# Reshaping a minibinder for the biotin carboxyl carrier protein

The target is the biotin carboxyl carrier protein subunit of acetyl-CoA carboxylase from Lactobacillales.

Target sequence: MKNYKITVDGKTYAVSVEEVNESVGAAKDSLKNTSKEQEMLQTTQSQPAPASSGIDITAPMPGTIIDVRVQAGATVKAGQVICVLEAMKMENEIVAPEDGTISEMKISKGTQVEAGELLVKI

Starting minibinder: SILAIMKKYAGSLDSKAAIEKVFADIRKEPELREIFRAFARQVLAGKPPTAKGVPSPNRQMVVDAQNFFNFLMNLYKRLGGDAKTFAALALRDN

Co-folded model of the target and the binder:
């Protein structure tokens, strides 16, 4: 009997090419089935967060980030304030252009940015 | 492109006249003109202007334009203007 383990993208699969049943199978198969059923139930109840939209949010003017209200992994809705940019001595709220999930935060409070500089990826 | 216009005016947006020059440059690019007009319509409808309701084949351009439009509106109001007058400027043909 030969058992193989294959790792793909950090996920391990157990593969059995021949089965001699007595000492290996009973407890493992029972636990395996139980885990599978729980994953199925959680998958039914778990709705994925909105997928990242793949868009770049850039600064409209040179300035300084004075506040950050979201973080990577957060979900946002169109019009939700992501951060506040101080430009020309006025506060400018940078809002989400559409629904999505923050995939990358390039800035923090106190960051100096140029016009067109990447702030956030959704 | 919207980025070129943003950089062209980055150090010179100090008056309502400068904002009108920005709109003149926006009108020269028909795609940007229609995007800004779509945002202006949202403002007149009492809605925050967002890219979500703006149809365009270039989604990133709409997103970039949203941030610049909102900045210009905020500046216009700081200079004593109001949002409806700002939207009217964006809707003008010339």

Every structure and effect on binding described here comes from computation, and none has been measured experimentally.

## Where helices 1 and 4 meet the target

What does N67Q do in the binder's helix 4? Predicted affinity stays about level. N67 hydrogen-bonds to the backbone of target T58 and rests on P60. Glutamine, one methylene longer, bonds to the backbone of target V95 instead, apparently an even trade. The starting design remains the reference, the best design so far, on which each mutant is built and against which it is judged.

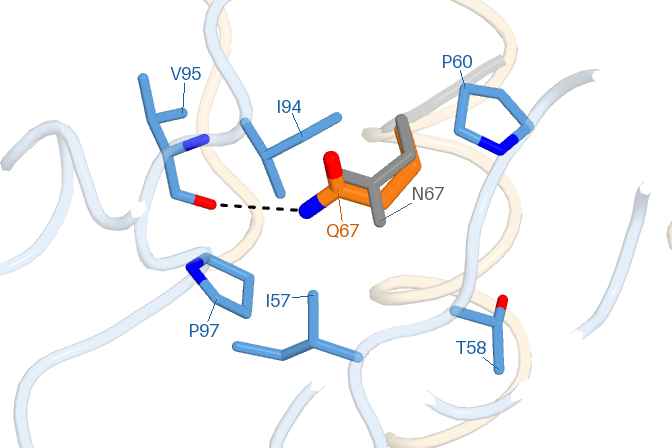
Binder N67Q, with the old side chain in gray, the new one in orange, and target residues including T58, P60 and V95 in blue. In every panel, a dashed line is a polar contact in that particular model; a bond that most other predictions lack is treated as absent in the text.

How does L3M in helix 1 fare together with L75Y in helix 4? The pair is predicted to be tolerated, without a gain, and is not kept. L3 only grazes target G116, whereas methionine settles against both T58 and G116. Tyrosine covers the same target methionines as L75, M88 and M90. There seems to be room for these side chains, but little reward.

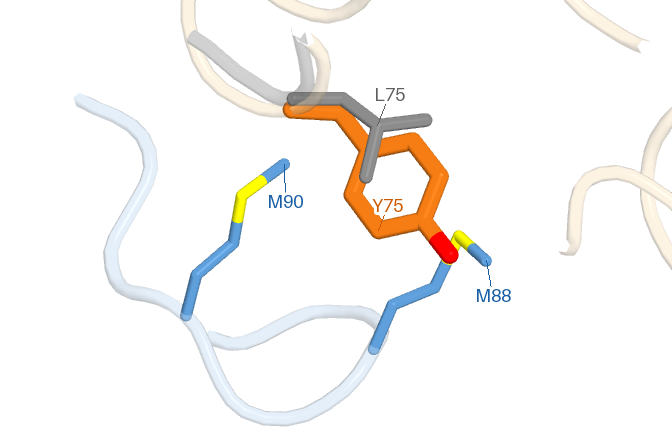
Binder L75Y beside target M88 and M90.

What if N67Q comes with the loop substitution P55K? This mutant ranks about the same, so the reference stands. Binder position 55 makes no lasting contact with the target as either proline or lysine, and Q67 again exchanges target T58 and P60 for a hydrogen bond to the V95 backbone.

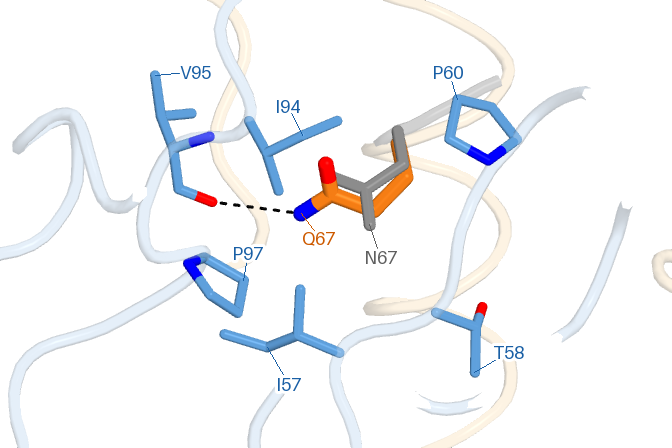
N67Q in the double mutant, with target T58, P60 and V95.

What comes of combining M6F in helix 1 with N67S and L75V in helix 4? Predicted binding hardly changes, and none is kept. F6 only brushes target P60, S67 keeps P60 but lacks the hydrogen bond to T58, and the shorter V75 reaches target M90 but not M88. Binder L13 also loses target M61 and M88, and binder R59 loses I55. New packing of binder K52 on target D99 and binder F68 on P60 may compensate.

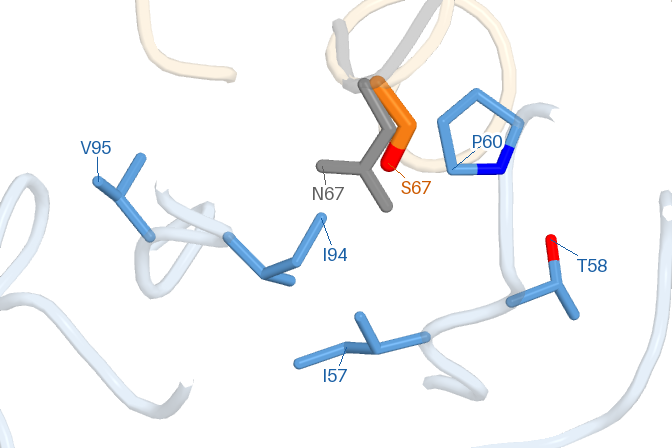
Binder N67S near target T58, P60 and V95.

What happens with M6Q in helix 1 and N70R in helix 4? Predicted affinity rises, and this mutant becomes the reference. Q6 lies against target P60 as methionine did, offering similar length with a polar tip. N70 hardly reaches target V95, but the long arginine side chain packs against it. Meanwhile, binder T50 loses target A78, and binder A51 loses its backbone hydrogen bond to P97. The V95 contact is a plausible source of the gain, though the two substitutions cannot be separated.

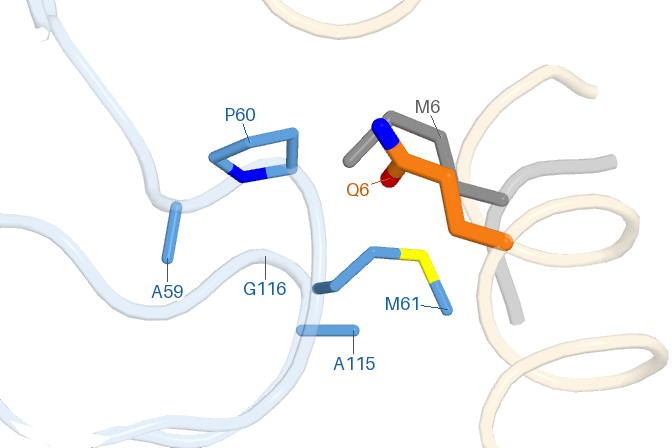
Binder M6Q with target A59, P60 and M61.

## The patch around target I55

How does helix 4 respond to R59L and V62T? The mutant ranks level with the reference and is set aside. Leucine preserves the packing against target I55 but cannot form arginine's salt bridge to E98, while binder position 62 has no steady partner either way. Elsewhere, binder R70 gains a hydrogen bond to the backbone of target E93, and binder N67 slips off P60. These changes may roughly cancel.

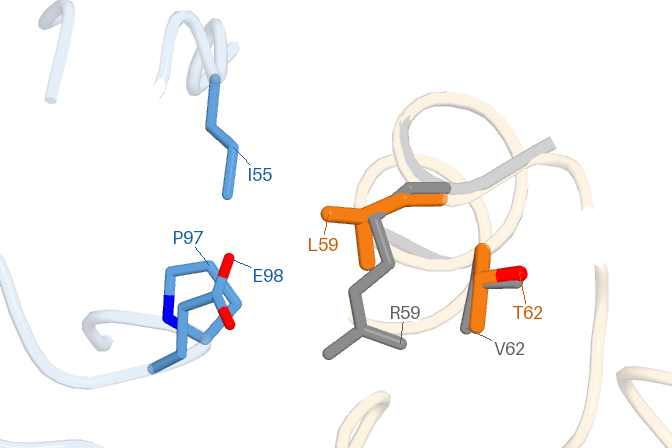
Binder R59L and V62T, with target I55, P97 and E98.

And if R59L comes with Y9F in helix 1 and N94S at the binder's C terminus? This combination is predicted to strengthen binding, and all three enter the reference. L59 again offers a hydrophobic partner to target I55 and gives up the salt bridge. F9, lacking tyrosine's hydroxyl, lightly touches target M88 as well as M61, while position 94 stays out of steady contact. Binder R70 again bonds to the E93 backbone, and binder F71 adds target A87. A better fit around the target's methionines may explain the gain, but no single substitution can claim it.

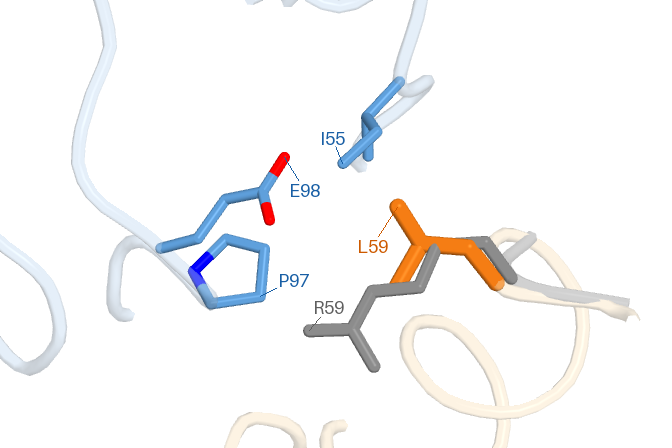
R59L in the triple mutant, beside target I55, P97 and E98.

## The rim and beyond

What is the effect of L3A in helix 1? It is predicted to weaken binding and is dropped. L3 skims target A115 and G116, and alanine's methyl group keeps neither contact. Since methionine is tolerated here in a double mutant, the position seems to benefit from a side chain long enough to reach the target.

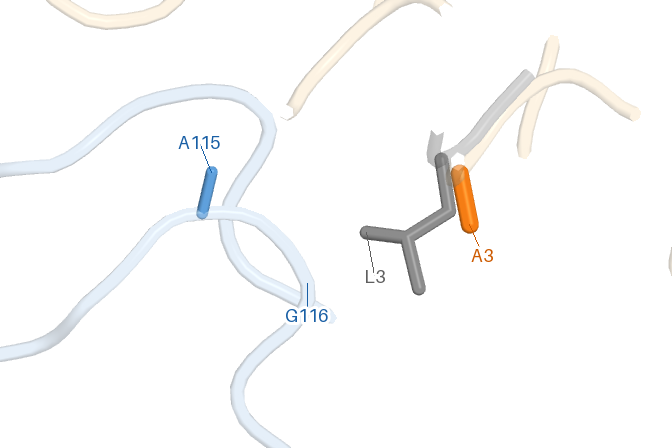
Binder L3A opposite target A115 and G116.

What about L44E in helix 3 with D64N in helix 4? Predicted affinity is essentially unchanged, and the reference stays. Neither residue at binder position 44 engages the target consistently. Position 64 makes only glancing contact with target D56 and T58 as either acid or amide, so removing a negative charge near D56 brings no evident benefit in this pairing.

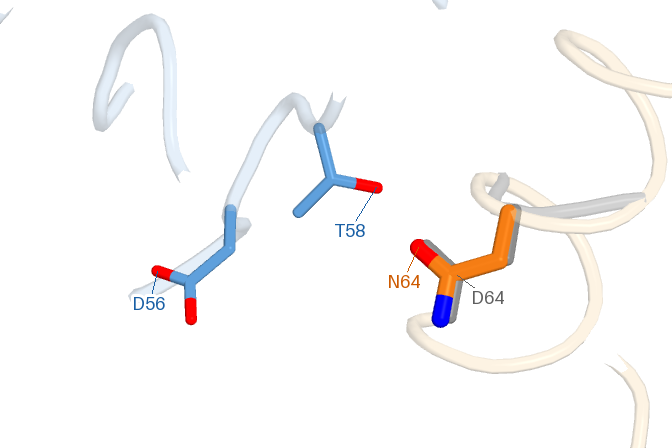
Binder D64N near target D56 and T58.

What does the charge reversal E34R do in helix 3? It is predicted to be advantageous and joins the reference. Neither glutamate nor arginine holds a steady contact with the target, so the contacts do not explain this result.

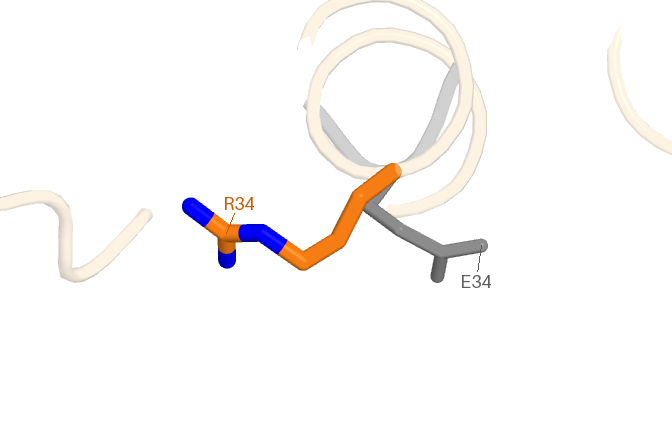
Binder E34R, with no target residue close enough to draw.

## Facing the target's P60 and M88 loops

How do L59I and F71E, both in helix 4, affect the complex? They are predicted to destabilize it greatly, and both are discarded. I59 loses target I55 and merely grazes E98. F71 nestles among target P60, M61, A87, M88, M90 and N92; glutamate loses A87 and M90 and brings a charge into largely nonpolar surroundings. Binder N67 and R70 also lose their hydrogen bonds to the target backbone, and binder Q6 loses M61, although F68 gains P60. Burying a carboxylate is a likely cost, but L59I may contribute.

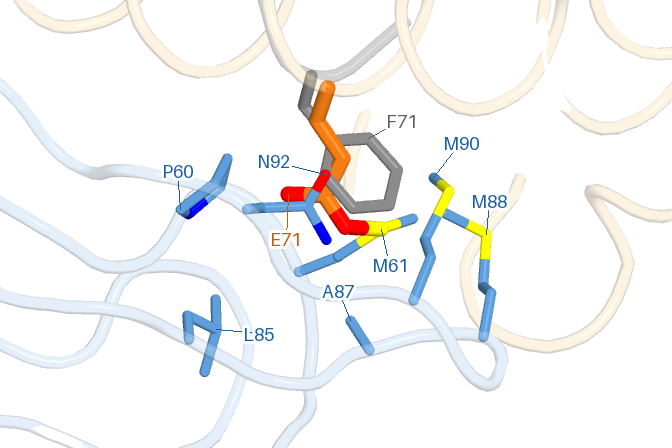
Binder F71E among target P60, M61, A87, M88, M90 and N92.

What if Q6M and F9Y return helix 1 to its starting sequence? Predicted affinity falls sharply, so Q6 and F9 stay. In the current reference, Q6 lies against both target P60 and M61, whereas methionine keeps only P60. Y9 loses the light touch on target M88. Helix 4 is affected too: F68 loses target M61, F71 loses A87, and R70 no longer bonds to E93. This suggests that one or both helix 1 residues help seat helix 4.

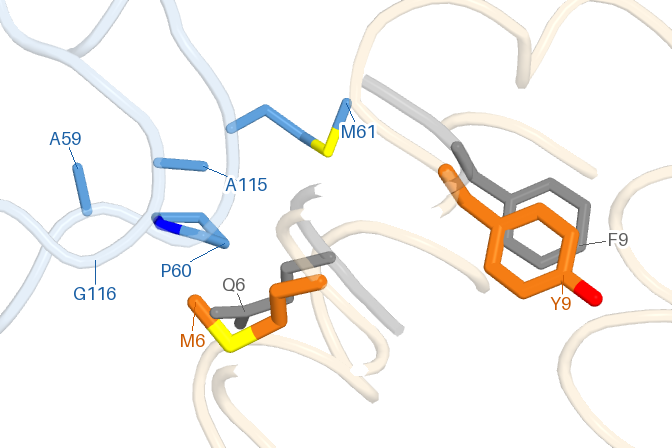
Binder Q6M and F9Y, with target P60, M61, A115 and G116.

Where does Q6N lead when paired with D64V in helix 4? The mutant ranks far worse and is not retained. The shorter N6 hydrogen-bonds to the backbone of target P60 but gives up packing against P60 and M61. V64 keeps only a faint contact with target T58. The same contacts of binder F68, R70 and F71 disappear as in the previous mutant. A new hydrogen bond may be a poor substitute for glutamine's reach, though D64V could share the blame.

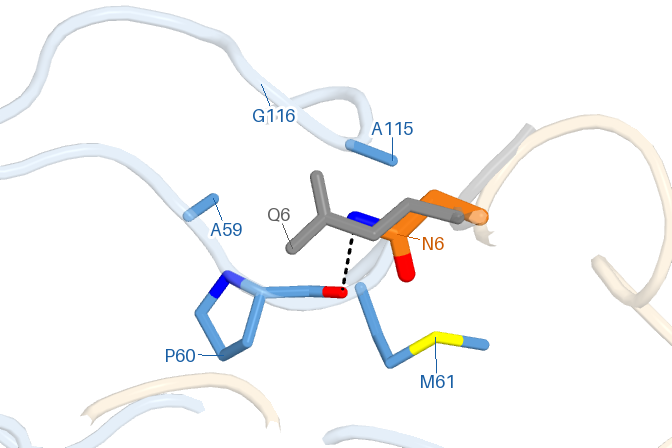
Binder Q6N beside target A59, P60 and M61.

## Helix 4 along the target's K89 to P97 stretch

What follows from Q66L, N67Q and R70N together? They are predicted to weaken binding, leaving the reference unchanged. L66 rests on target P97 just as glutamine does, and Q67 makes its familiar switch to the V95 backbone. N70 loses arginine's hydrogen bond to target E93 and scarcely reaches V95, while binder F71 loses A87. Because N67Q is neutral in the starting design and L66 keeps its contact, shortening R70 is the likeliest cause, though it is not isolated.

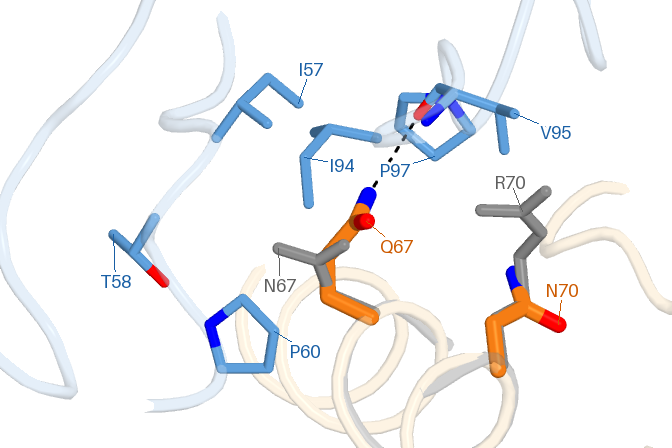
Binder N67Q and R70N near target T58, P60 and V95, with the old binder overlaid on the new pose.

How does Q6K fare alongside N74R and R78Q in helix 4? The trio is predicted to be severely damaging and is rejected. K6 still lies against target P60 and M61, but adds a positive charge there. R74 packs along target M90, E91 and N92, replacing a hydrogen bond to N92 with one to the E91 backbone. Q78 keeps target M90 but loses the bond to the K89 backbone. Binder A10 gains M61, and F71 loses A87. With so much contact preserved, the size of the drop is hard to explain; poorly placed charge is one possibility.

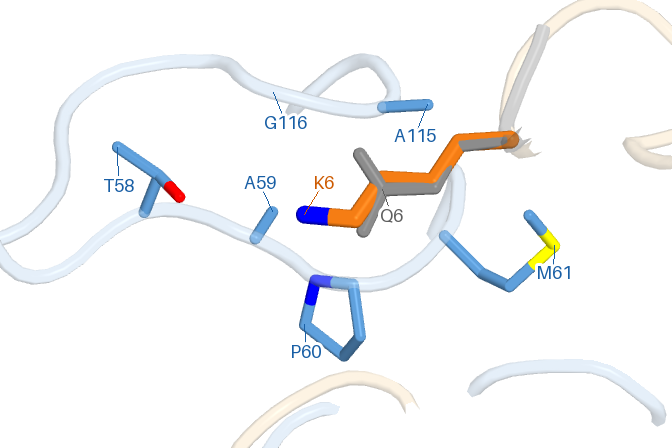
Binder Q6K with target T58, P60 and M61.

What does R78P do on its own? It ranks worse, so arginine stays. Proline loses both the hydrogen bond to the backbone of target K89 and the packing against M90. It also lacks the backbone NH that helical hydrogen bonding requires, so local strain in helix 4 may add to the cost.

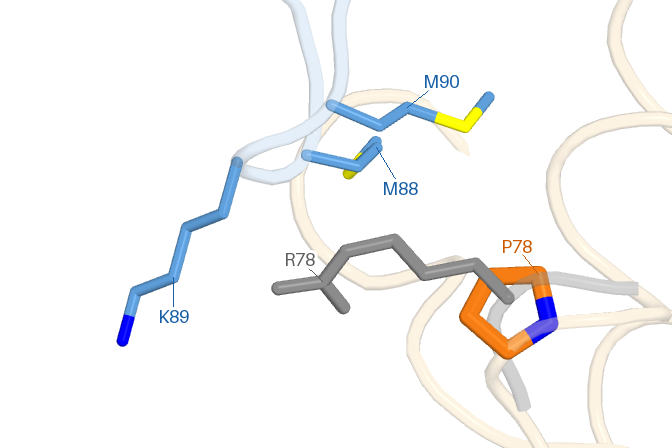
Binder R78P near target M88, K89 and M90.

## The interface as a whole

The best design carries M6Q, Y9F, E34R, R59L, N70R and N94S. It ranks far better than the starting design, and its interface is predicted with confidence.

Final sequence: SILAIQKKFAGSLDSKAAIEKVFADIRKEPELRRIFRAFARQVLAGKPPTAKGVPSPNLQMVVDAQNFFRFLMNLYKRLGGDAKTFAALALRDS

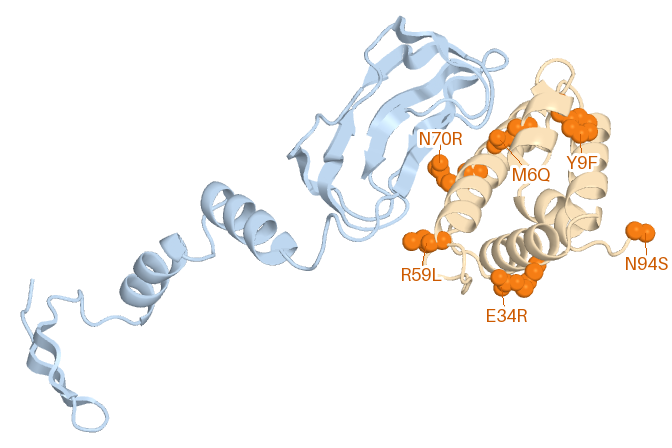
The final complex, with the target in pale blue, the binder in pale orange, and side chains that differ from the start as orange spheres.

The predictions favor a binder that covers the target's P60, M61, M88 and M90 with nonpolar side chains. Binder F71 is the aromatic center of this patch, surrounded by L13, F68, L75 and, more loosely, F9, with A10 against target P62. Glutamine is the favored residue at position 6, although its alternatives are only compared alongside other substitutions. Further along, binder L59, V63 and Q66 cover target I55 and P97.

Around this packing, the predictions favor polar side chains that reach the target's backbone: binder Q60 to D56, N67 to T58, R70 to E93 and R78 to K89, with N74 also bonding to target N92. Arginine seems to suit positions 70 and 78 because it can pack and hydrogen-bond at once. Positions 67 and 75 accept some variety, and R34 helps for reasons the contacts do not reveal.

The predictions argue directly against alanine at position 3 and proline at 78. On the less certain evidence of combined substitutions, they also discourage a negative charge at 71, a short side chain at 70, and asparagine, lysine or a return to methionine at 6.